Side-chain replacements in a minibinder against the ATP synthase delta subunit

The surface that this binder covers is largely helical, formed by the amino-terminal region of the target and a segment farther along the chain, with nonpolar side chains lying among several arginines. The target is subunit delta of the F0F1 ATP synthase from Algiphilus, and the binder is a 64-residue protein with two helices joined by a loop.

Target sequence: MSDSATSARPYARAVFELARDAGTLAAWRERLQALATLAGMADARALFGMPGVARQQLTDVVSEAAGIDDGAGRNFVRLLAVNRRLGLLPAIFEAFEALRREHEGTAEVTVTTATEVDESQRAKLVEAIERHLSLRADVRWDVDAELLAGARIRAGDQVIDATASSQLDQLRHALTA

Starting binder sequence: MKEEELEELERELEELEEKIEKFVKPYIISDDPKSRKVYAIMLDPEFDKFDDLEDKYKRIIKEE

Structure prediction before any mutation:
């Protein structure tokens, strides 16, 4: 039983290094994203575990459904099908993206706001976040109507420095005095 | 002592990951089905070892 992110890491690293060395990171990202989306669907997961479905048939069906028609992409799908690890595809994509972000010096950031933020405001916030972190940011936007004030910013697995949050709070205090 | 155990496990995982990558990469780019079959056969036991070591690593971290 190996459905953890750890079991996905060797696959993700192997594909990342191939893509980096060949200059095909963008193409592989698209392949893995399509595969991960497909593998996240309940119908696909049921198919992966269905007795009596040949692993070669799984390779063909999964490749076609994800729009994969190149030899390397199909071989990757075949390897996972033969080794019964197609279910790892979402974790493989996440691990690949972590390696890509590290390689490009990007941070995963989640911004939670009380109301939806339009694209002009999103662009300004992304620029400010990138200046603060000194990194490019891959920003995810979330809305929590129960949030009482402002925005909550979380950078990947690390909490944003309280000093930076304190600067924003000090501006808020100055405006209300 | 926990730090020494984690460092040794990390080293073992890195070595095993490199070994696994050695077979995964040529599998992906190979045009030869016979070679791919050999690579797939070699990979199964290495992934089992990797899973066992990673589970041990996770248990040590969670005990903290």
């Amino acid at each position: 039983m190996s459905d953890s992110a750890t079991s996905a890491r060797p696959y993700a690293r192997a594909v990342f290094e191939l893509a980096r060395d060949a200059g095909t990171l963008a193409a592989w990202r698209e392949r893995l994203q399509a595969l991960a989306t497909l593998a996240g669907m309940a119908d696909a997961r049921a198919l992966f575990g269905m007795p009596g479905v040949a692993r070669q048939q799984l390779t063909d069906v999964v490749s076609e459904a994800a729009g994969i028609d190149d030899g390397a992409g199909r071989n990757f799908v075949r390897l996972l099908a033969v080794n019964r690890r197609l279910g790892l595809l979402p974790a493989i994509f996440e691990a690949f993206e972590a390696l890509r972000r590290e390689h490009e010096g990007t941070a995963e950031v989640t911004v939670t706001t009380a109301t939806e933020v339009d694209e002009s405001q999103r662009a300004k916030l992304v620029e400010a976040i990138e200046r603060h972190l000194s990194l490019r940011a891959d920003v995810r936007w979330d809305v929590d109507a129960e949030l009482l004030a402002g925005a909550r910013i979380r950078a990947g697995d690390q909490v944003i420095d309280a000093t930076a949050s304190s600067q924003l709070d000090q501006l808020r205090h100055a405006l209300t005095a | 002592m926990k730090e020494e155990e984690l460092e040794e496990l990390e080293r073992e995982l890195e070595e095993l990951e490199e070994k696994i990558e050695k077979f995964v990469k040529p599998y992906i780019i190979s045009d030869d089905p016979k070679s791919r079959k050999v690579y797939a056969i070699m990979l199964d036991p290495e992934f089992d070892k990797f899973d066992d070591l990673e589970d041990k690593y996770k248990r040590i971290i969670k005990e903290e």

Every structure and every outcome described here is inferred from computational prediction rather than measured. Each variant is made from, and compared with, the best design so far, called the incumbent.

At the outset, the binder's first helix runs from the target's Arg9 and Pro10, past Ala14, to Leu18 and Trp28. The loop meets the target's Asn75, and the second helix returns across its Leu79, Tyr11 and Arg85.

The first variant changes glutamate 17 to aspartate, isoleucine 29 to leucine, lysine 37 to arginine and phenylalanine 50 to lysine. The modelled interface improves. The binder's Asp17 keeps the salt bridge to the target's Arg9 with a shorter side chain. Where Phe50 only grazed the target, Lys50 lies against its Thr6 and hydrogen bonds to that residue's backbone, despite the like charge of Arg9 nearby. Leu29 loses the contact that isoleucine made with the target's Leu18, and position 37 has no lasting contact either way. The new hydrogen bond may help, but no replacement can be credited separately, and all four pass into the new incumbent.

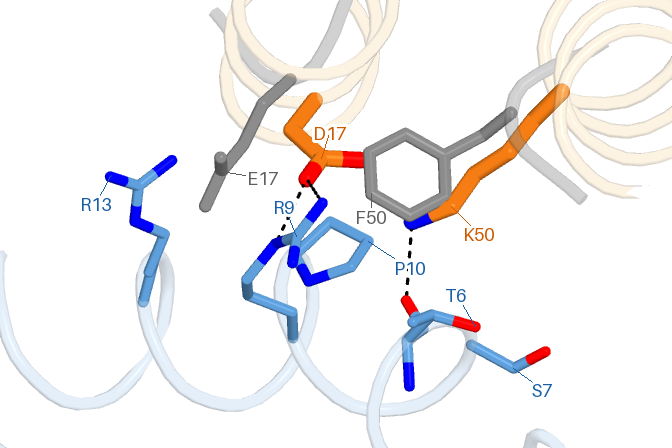
Glutamate 17 to aspartate and phenylalanine 50 to lysine near the target's Thr6, Arg9 and Pro10, with old side chains in gray, new ones in orange and target residues in blue. Only one of the repeated predictions is pictured each time, with dashes for its possible hydrogen bonds; the text follows the consensus of the predictions, so the two can differ.

Replacing leucine 13 with isoleucine, in the first helix, leaves predicted affinity about the same. Either isomer only brushes the target's Arg9, so the position probably contributes little. Leucine stays.

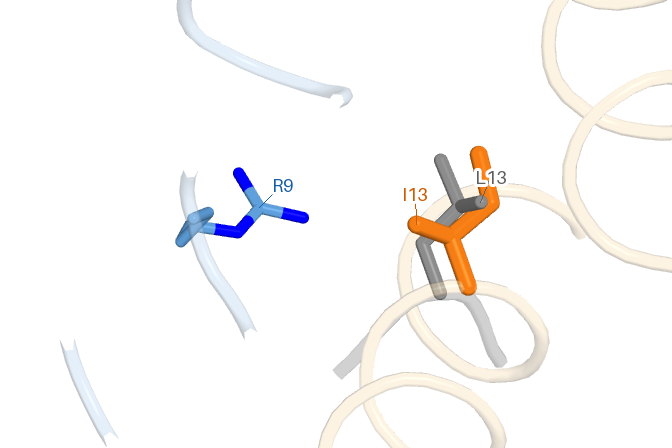
Leucine 13 to isoleucine, beside the target's Arg9.

In the second helix, changing leucine 43 to methionine makes no appreciable difference to the modelled interface. The flexible methionine rests on the target's Leu79, as leucine did. Elsewhere, the binder's Leu29 reaches the target's Leu18, and its Lys58 meets the target's Met1 and Ser2, but these additions bring no net benefit and the incumbent stands.

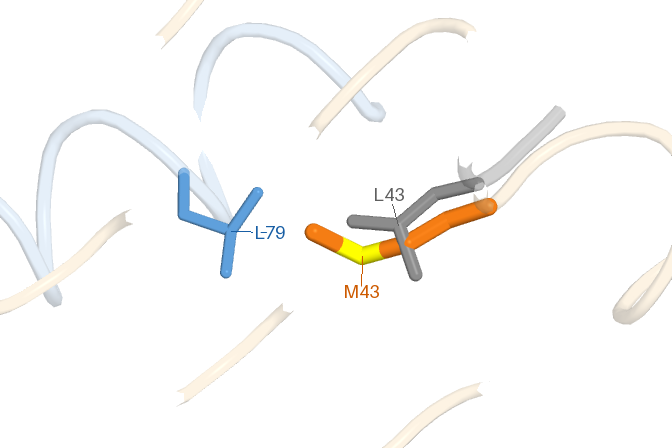
Leucine 43 to methionine, with the target's Leu79.

The next variant combines isoleucine 28 to tyrosine, serine 30 to tyrosine, arginine 36 to aspartate and lysine 58 to tyrosine. Its expected affinity is similar to the incumbent's. The binder, however, sits in a different pose. Ile28 had nestled among the target's Leu18, Trp28, Ala72 and Phe76, whereas Tyr28 lies on Val82. The backbone hydrogen bonds from binder positions 28 and 30 to the target's Asn75 disappear, and Tyr30 just reaches its Asn83. Asp36 and Tyr58 hold no persistent contact. This is a different arrangement, so it says little about what the original site tolerates, and it is not adopted.

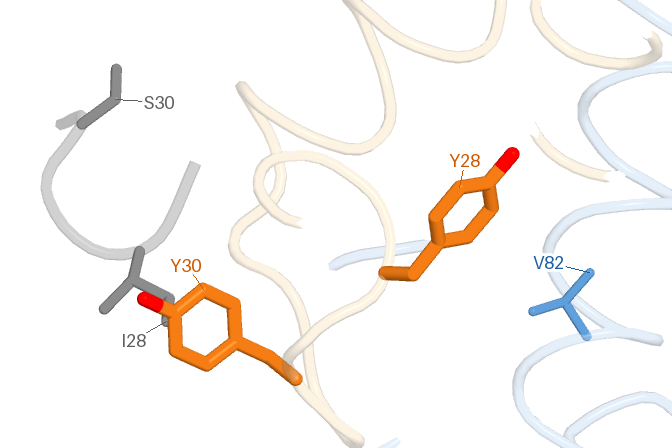
Isoleucine 28 to tyrosine and serine 30 to tyrosine, with the target's Val82 and the old binder laid onto the new pose.

When arginine 36 is changed to lysine, the modelled interface deteriorates sharply. In the incumbent, this second-helix arginine lies against the target's Asn75, close to the like charge of Arg78. With lysine, the binder can no longer be placed reliably. Charge is conserved, so the shape or hydrogen bonding of the guanidinium group may matter, although the contacts do not explain so large a loss. Arginine is retained.

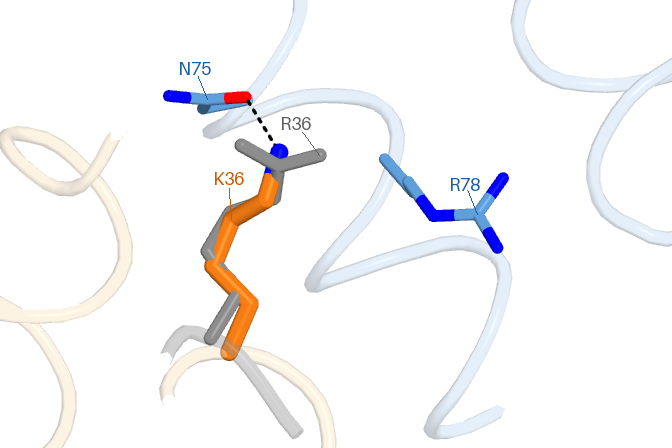
Arginine 36 to lysine, near the target's Asn75 and Arg78.

Changing glutamate 54 to serine has no clear effect on predicted affinity. The glutamate, in the second helix, rests on the target's Thr6 and lies near the like charge of Asp3. Serine removes that charge but hardly reaches Thr6, so a small gain and a small loss may cancel. The incumbent is unchanged.

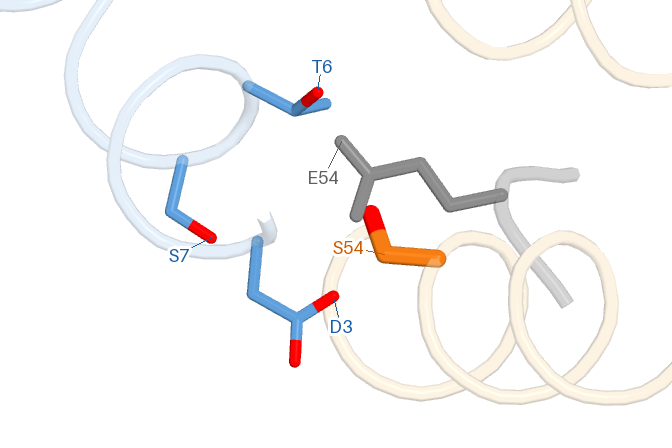
Glutamate 54 to serine, with the target's Asp3, Thr6 and Ser7.

A further variant carries glutamate 21 to tryptophan, tyrosine 27 to leucine, leucine 43 to phenylalanine and phenylalanine 47 to isoleucine. Together these are expected to reduce affinity greatly. The binder's Glu21 had formed a salt bridge with the target's Arg13, which tryptophan cannot do. Tyr27 and Leu43 had both covered the target's Leu79, and Phe47 had lain against its Tyr11 and Arg85. No dependable pose emerges, and the loss cannot be traced to any one replacement. None is kept.

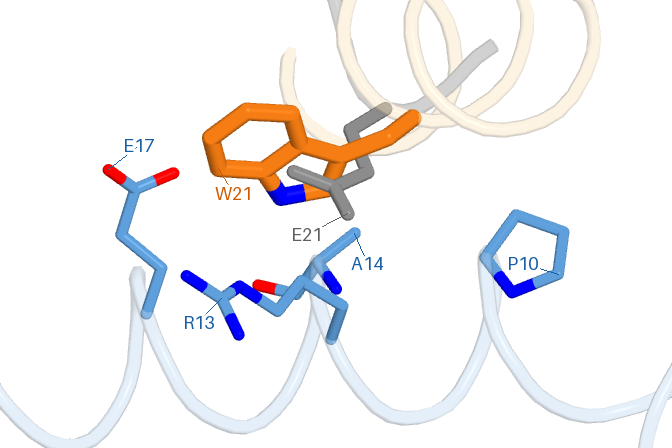
Glutamate 21 to tryptophan, among the target's Pro10, Arg13, Ala14 and Glu17.

Made on its own, lysine 58 to tyrosine leaves the modelled interface about as good as before. The lysine, late in the second helix, forms a salt bridge with the target's Asp3, while tyrosine finds no regular partner. The bridge appears dispensable, perhaps because water competes for charges at the edge of an interface. Lysine remains.

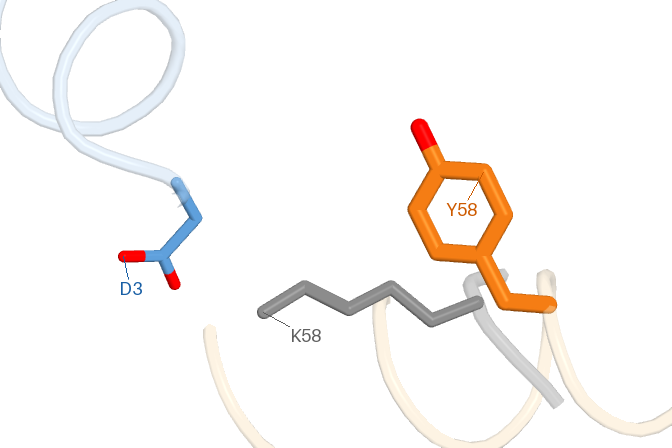
Lysine 58 to tyrosine, near the target's Asp3.

With lysine 58 changed to arginine, predicted affinity again holds level. Arginine keeps the positive charge but only skims the target's Asp3, which supports the view that this pairing counts for little. The incumbent continues.

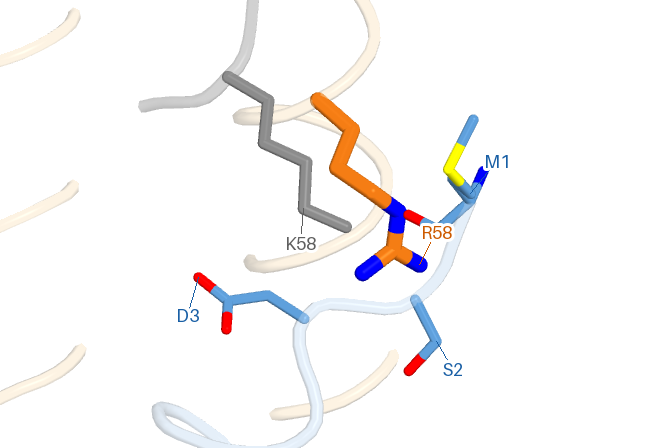
Lysine 58 to arginine, with the target's Met1, Ser2 and Asp3.

Replacing glutamate 54 with phenylalanine is expected to enhance affinity. The ring spreads across the target's Met1, Ser2, Asp3 and Thr6, and the binder's Phe47 gains contact with the target's Pro10. Serine also removed the negative charge here, without benefit, so the gain probably depends on the broad surface that the ring lays against the start of the target chain. This variant becomes the incumbent.

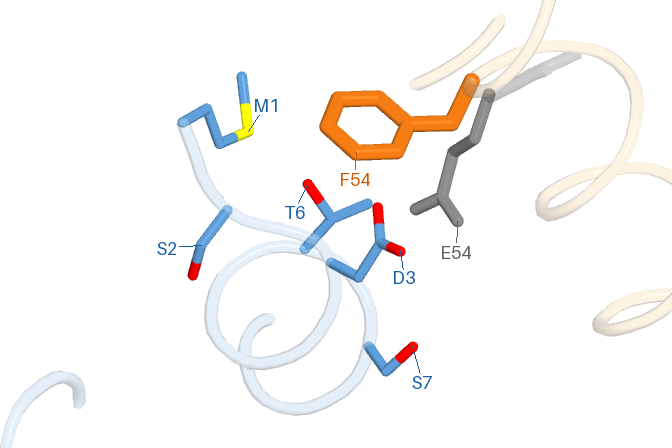
Glutamate 54 to phenylalanine, with the target's Met1, Ser2, Asp3 and Thr6.

Valine 24 to tyrosine, in the first helix, makes the modelled interface deteriorate severely. Valine fits against the target's Tyr11, Ala14 and Leu79, in the middle of the covered surface. The variant has no trustworthy pose, and a likely reason is that the much larger ring cannot be accommodated without pushing the helices apart. Valine is kept.

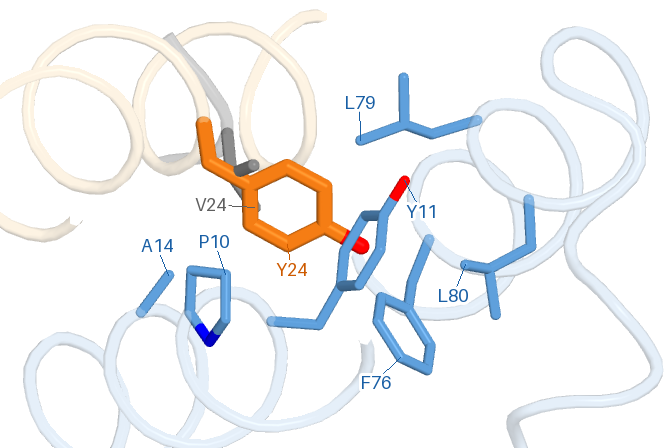
Valine 24 to tyrosine, with the variant laid onto the earlier design's pose beside the target's Tyr11, Ala14 and Leu79.

Another variant joins aspartate 17 to serine, isoleucine 28 to leucine, arginine 36 to tryptophan and alanine 40 to tryptophan. Predicted affinity falls steeply. Serine cannot maintain the salt bridge to the target's Arg9, and leucine alters the shape that fitted against its Leu18, Trp28, Ala72 and Phe76. Bulky rings replace both the arginine beside the target's Asn75 and the small alanine at the fringe of its Leu79, Val82 and Asn83. Any of these could account for the uncertain placement of the binder, and the set is discarded.

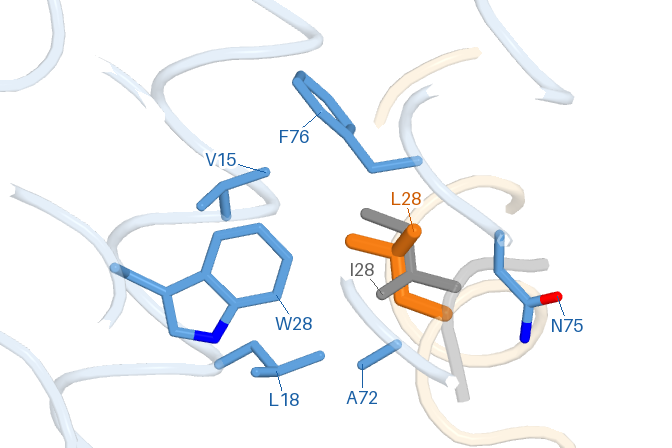
Isoleucine 28 to leucine, among the target's Leu18, Trp28, Ala72 and Phe76.

Aspartate 17 to tryptophan is then combined with lysine 25 to arginine, serine 30 to threonine and phenylalanine 54 to histidine. The modelled interface deteriorates markedly. The variant gives up the acid that paired with the target's Arg9 and puts a more polar ring at position 54. It also alters the binder's partners for the target's Glu17 and Asn75, at positions 25 and 30. With no convincing pose, these effects cannot be separated, and the incumbent holds.

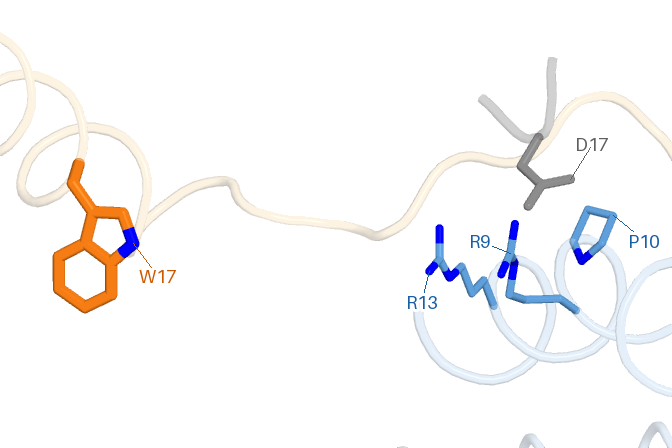
Aspartate 17 to tryptophan, with the variant laid onto the earlier design's pose near the target's Arg9, Pro10 and Arg13.

The combination of valine 24 to threonine, tyrosine 27 to isoleucine, arginine 36 to threonine and phenylalanine 47 to aspartate is expected to reduce affinity substantially. Threonine brings a hydroxyl to the nonpolar site of Val24, and aspartate puts a charge where Phe47 covered the target's Ser7, Pro10, Tyr11 and Arg85. Burying polar groups is generally costly. Yet the Tyr27 ring against the target's Leu79 is also gone, as is Arg36, so the cause remains open. The pose is unresolved and the replacements are dropped.

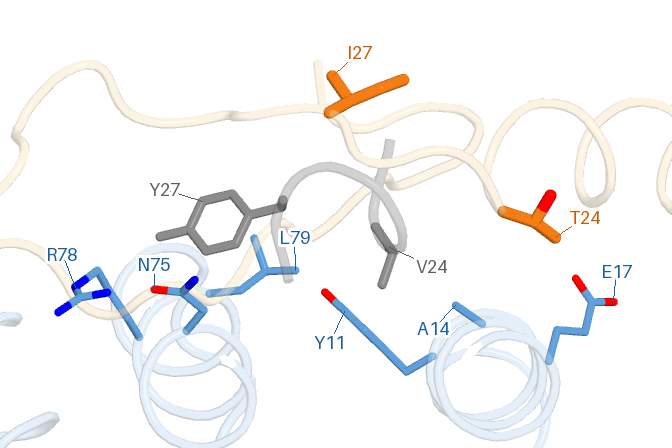
Valine 24 to threonine and tyrosine 27 to isoleucine, with the variant laid onto the earlier design's pose near the target's Tyr11, Ala14, Asn75 and Leu79.

On changing leucine 43 to isoleucine, the modelled interface improves. Isoleucine still contacts the target's Leu79, and the binder's neighbouring Asp44 gains a salt bridge to the target's Arg85. Meanwhile, Arg36 loses its contact with the target's Asn75, and Phe47 its contact with Pro10. Since methionine gave no gain here, the beta-branched shape may be what helps, perhaps by subtly reseating the second helix. Ile43 is carried into the new incumbent.

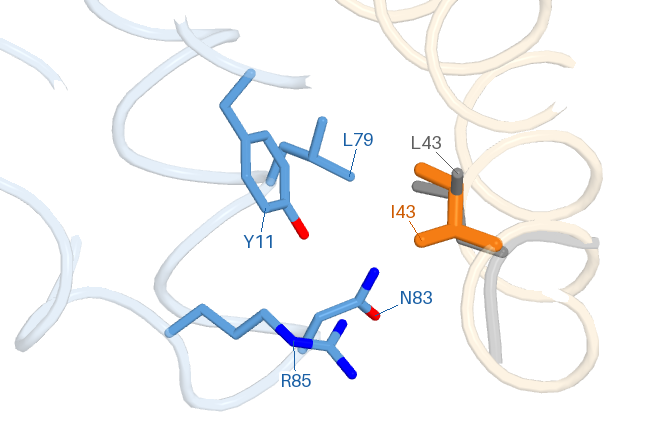
Leucine 43 to isoleucine, with the target's Tyr11, Leu79, Asn83 and Arg85.

Serine 30 to threonine, in the loop, leaves expected affinity essentially unaltered. The hydrogen bond to the target's Asn75 involves the backbone and survives the added methyl group. This suggests that threonine was not by itself responsible for the loss in the earlier combination that included it. Serine stays.

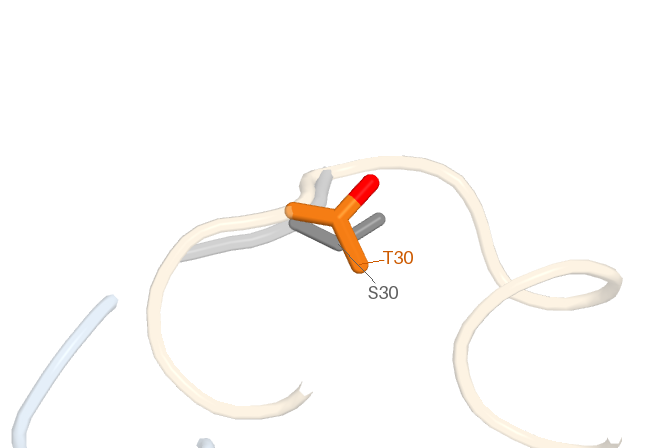
Serine 30 to threonine, with no target residue close enough to be drawn.

The best design overall is the Ile43 variant, which also carries Asp17, Leu29, Arg37, Lys50 and Phe54. Its interface is confidently predicted and is modelled as far better than that of the starting binder.

Final binder sequence: MKEEELEELERELEELDEKIEKFVKPYILSDDPKSRRVYAIMIDPEFDKKDDLFDKYKRIIKEE

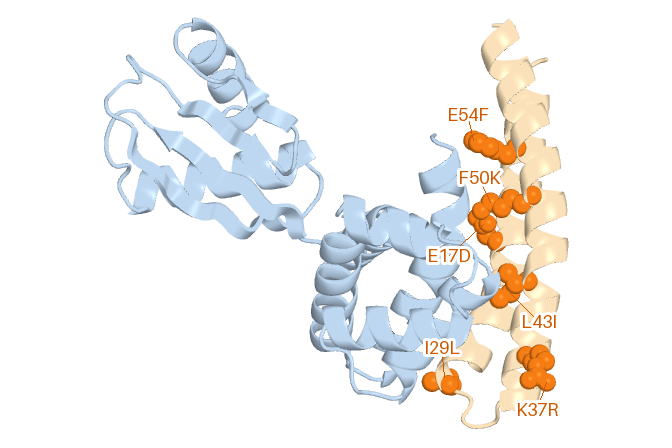
The whole final complex, with the target in pale blue, the binder in pale orange and side chains that differ from the start as orange spheres.

For this target, the predictions favor a closely fitted nonpolar centre. A compact side chain at binder position 24 suits the target's Tyr11, Ala14 and Leu79, and isoleucine is the best residue tried at 43. The best design also keeps Ile28 against the target's Leu18, Trp28 and Phe76, and aromatic rings at 27 and 47, although these three were never varied singly. Phenylalanine at 54 usefully extends the interface over the target's amino terminus.

Around this centre, the favored design sets acidic residues at 17 and 44 against the target's Arg9 and Arg85, Lys25 against its Glu17, and Lys50 against its Thr6, with backbone hydrogen bonds from 28 and 30 to its Asn75. The separate worth of these polar contacts is untested. Positions 13 and 58 accept the replacements tried, and 30 accepts threonine. The predictions argue against a bulky ring at 24, against lysine in place of Arg36 in this pose, and against changing several central contact residues at once.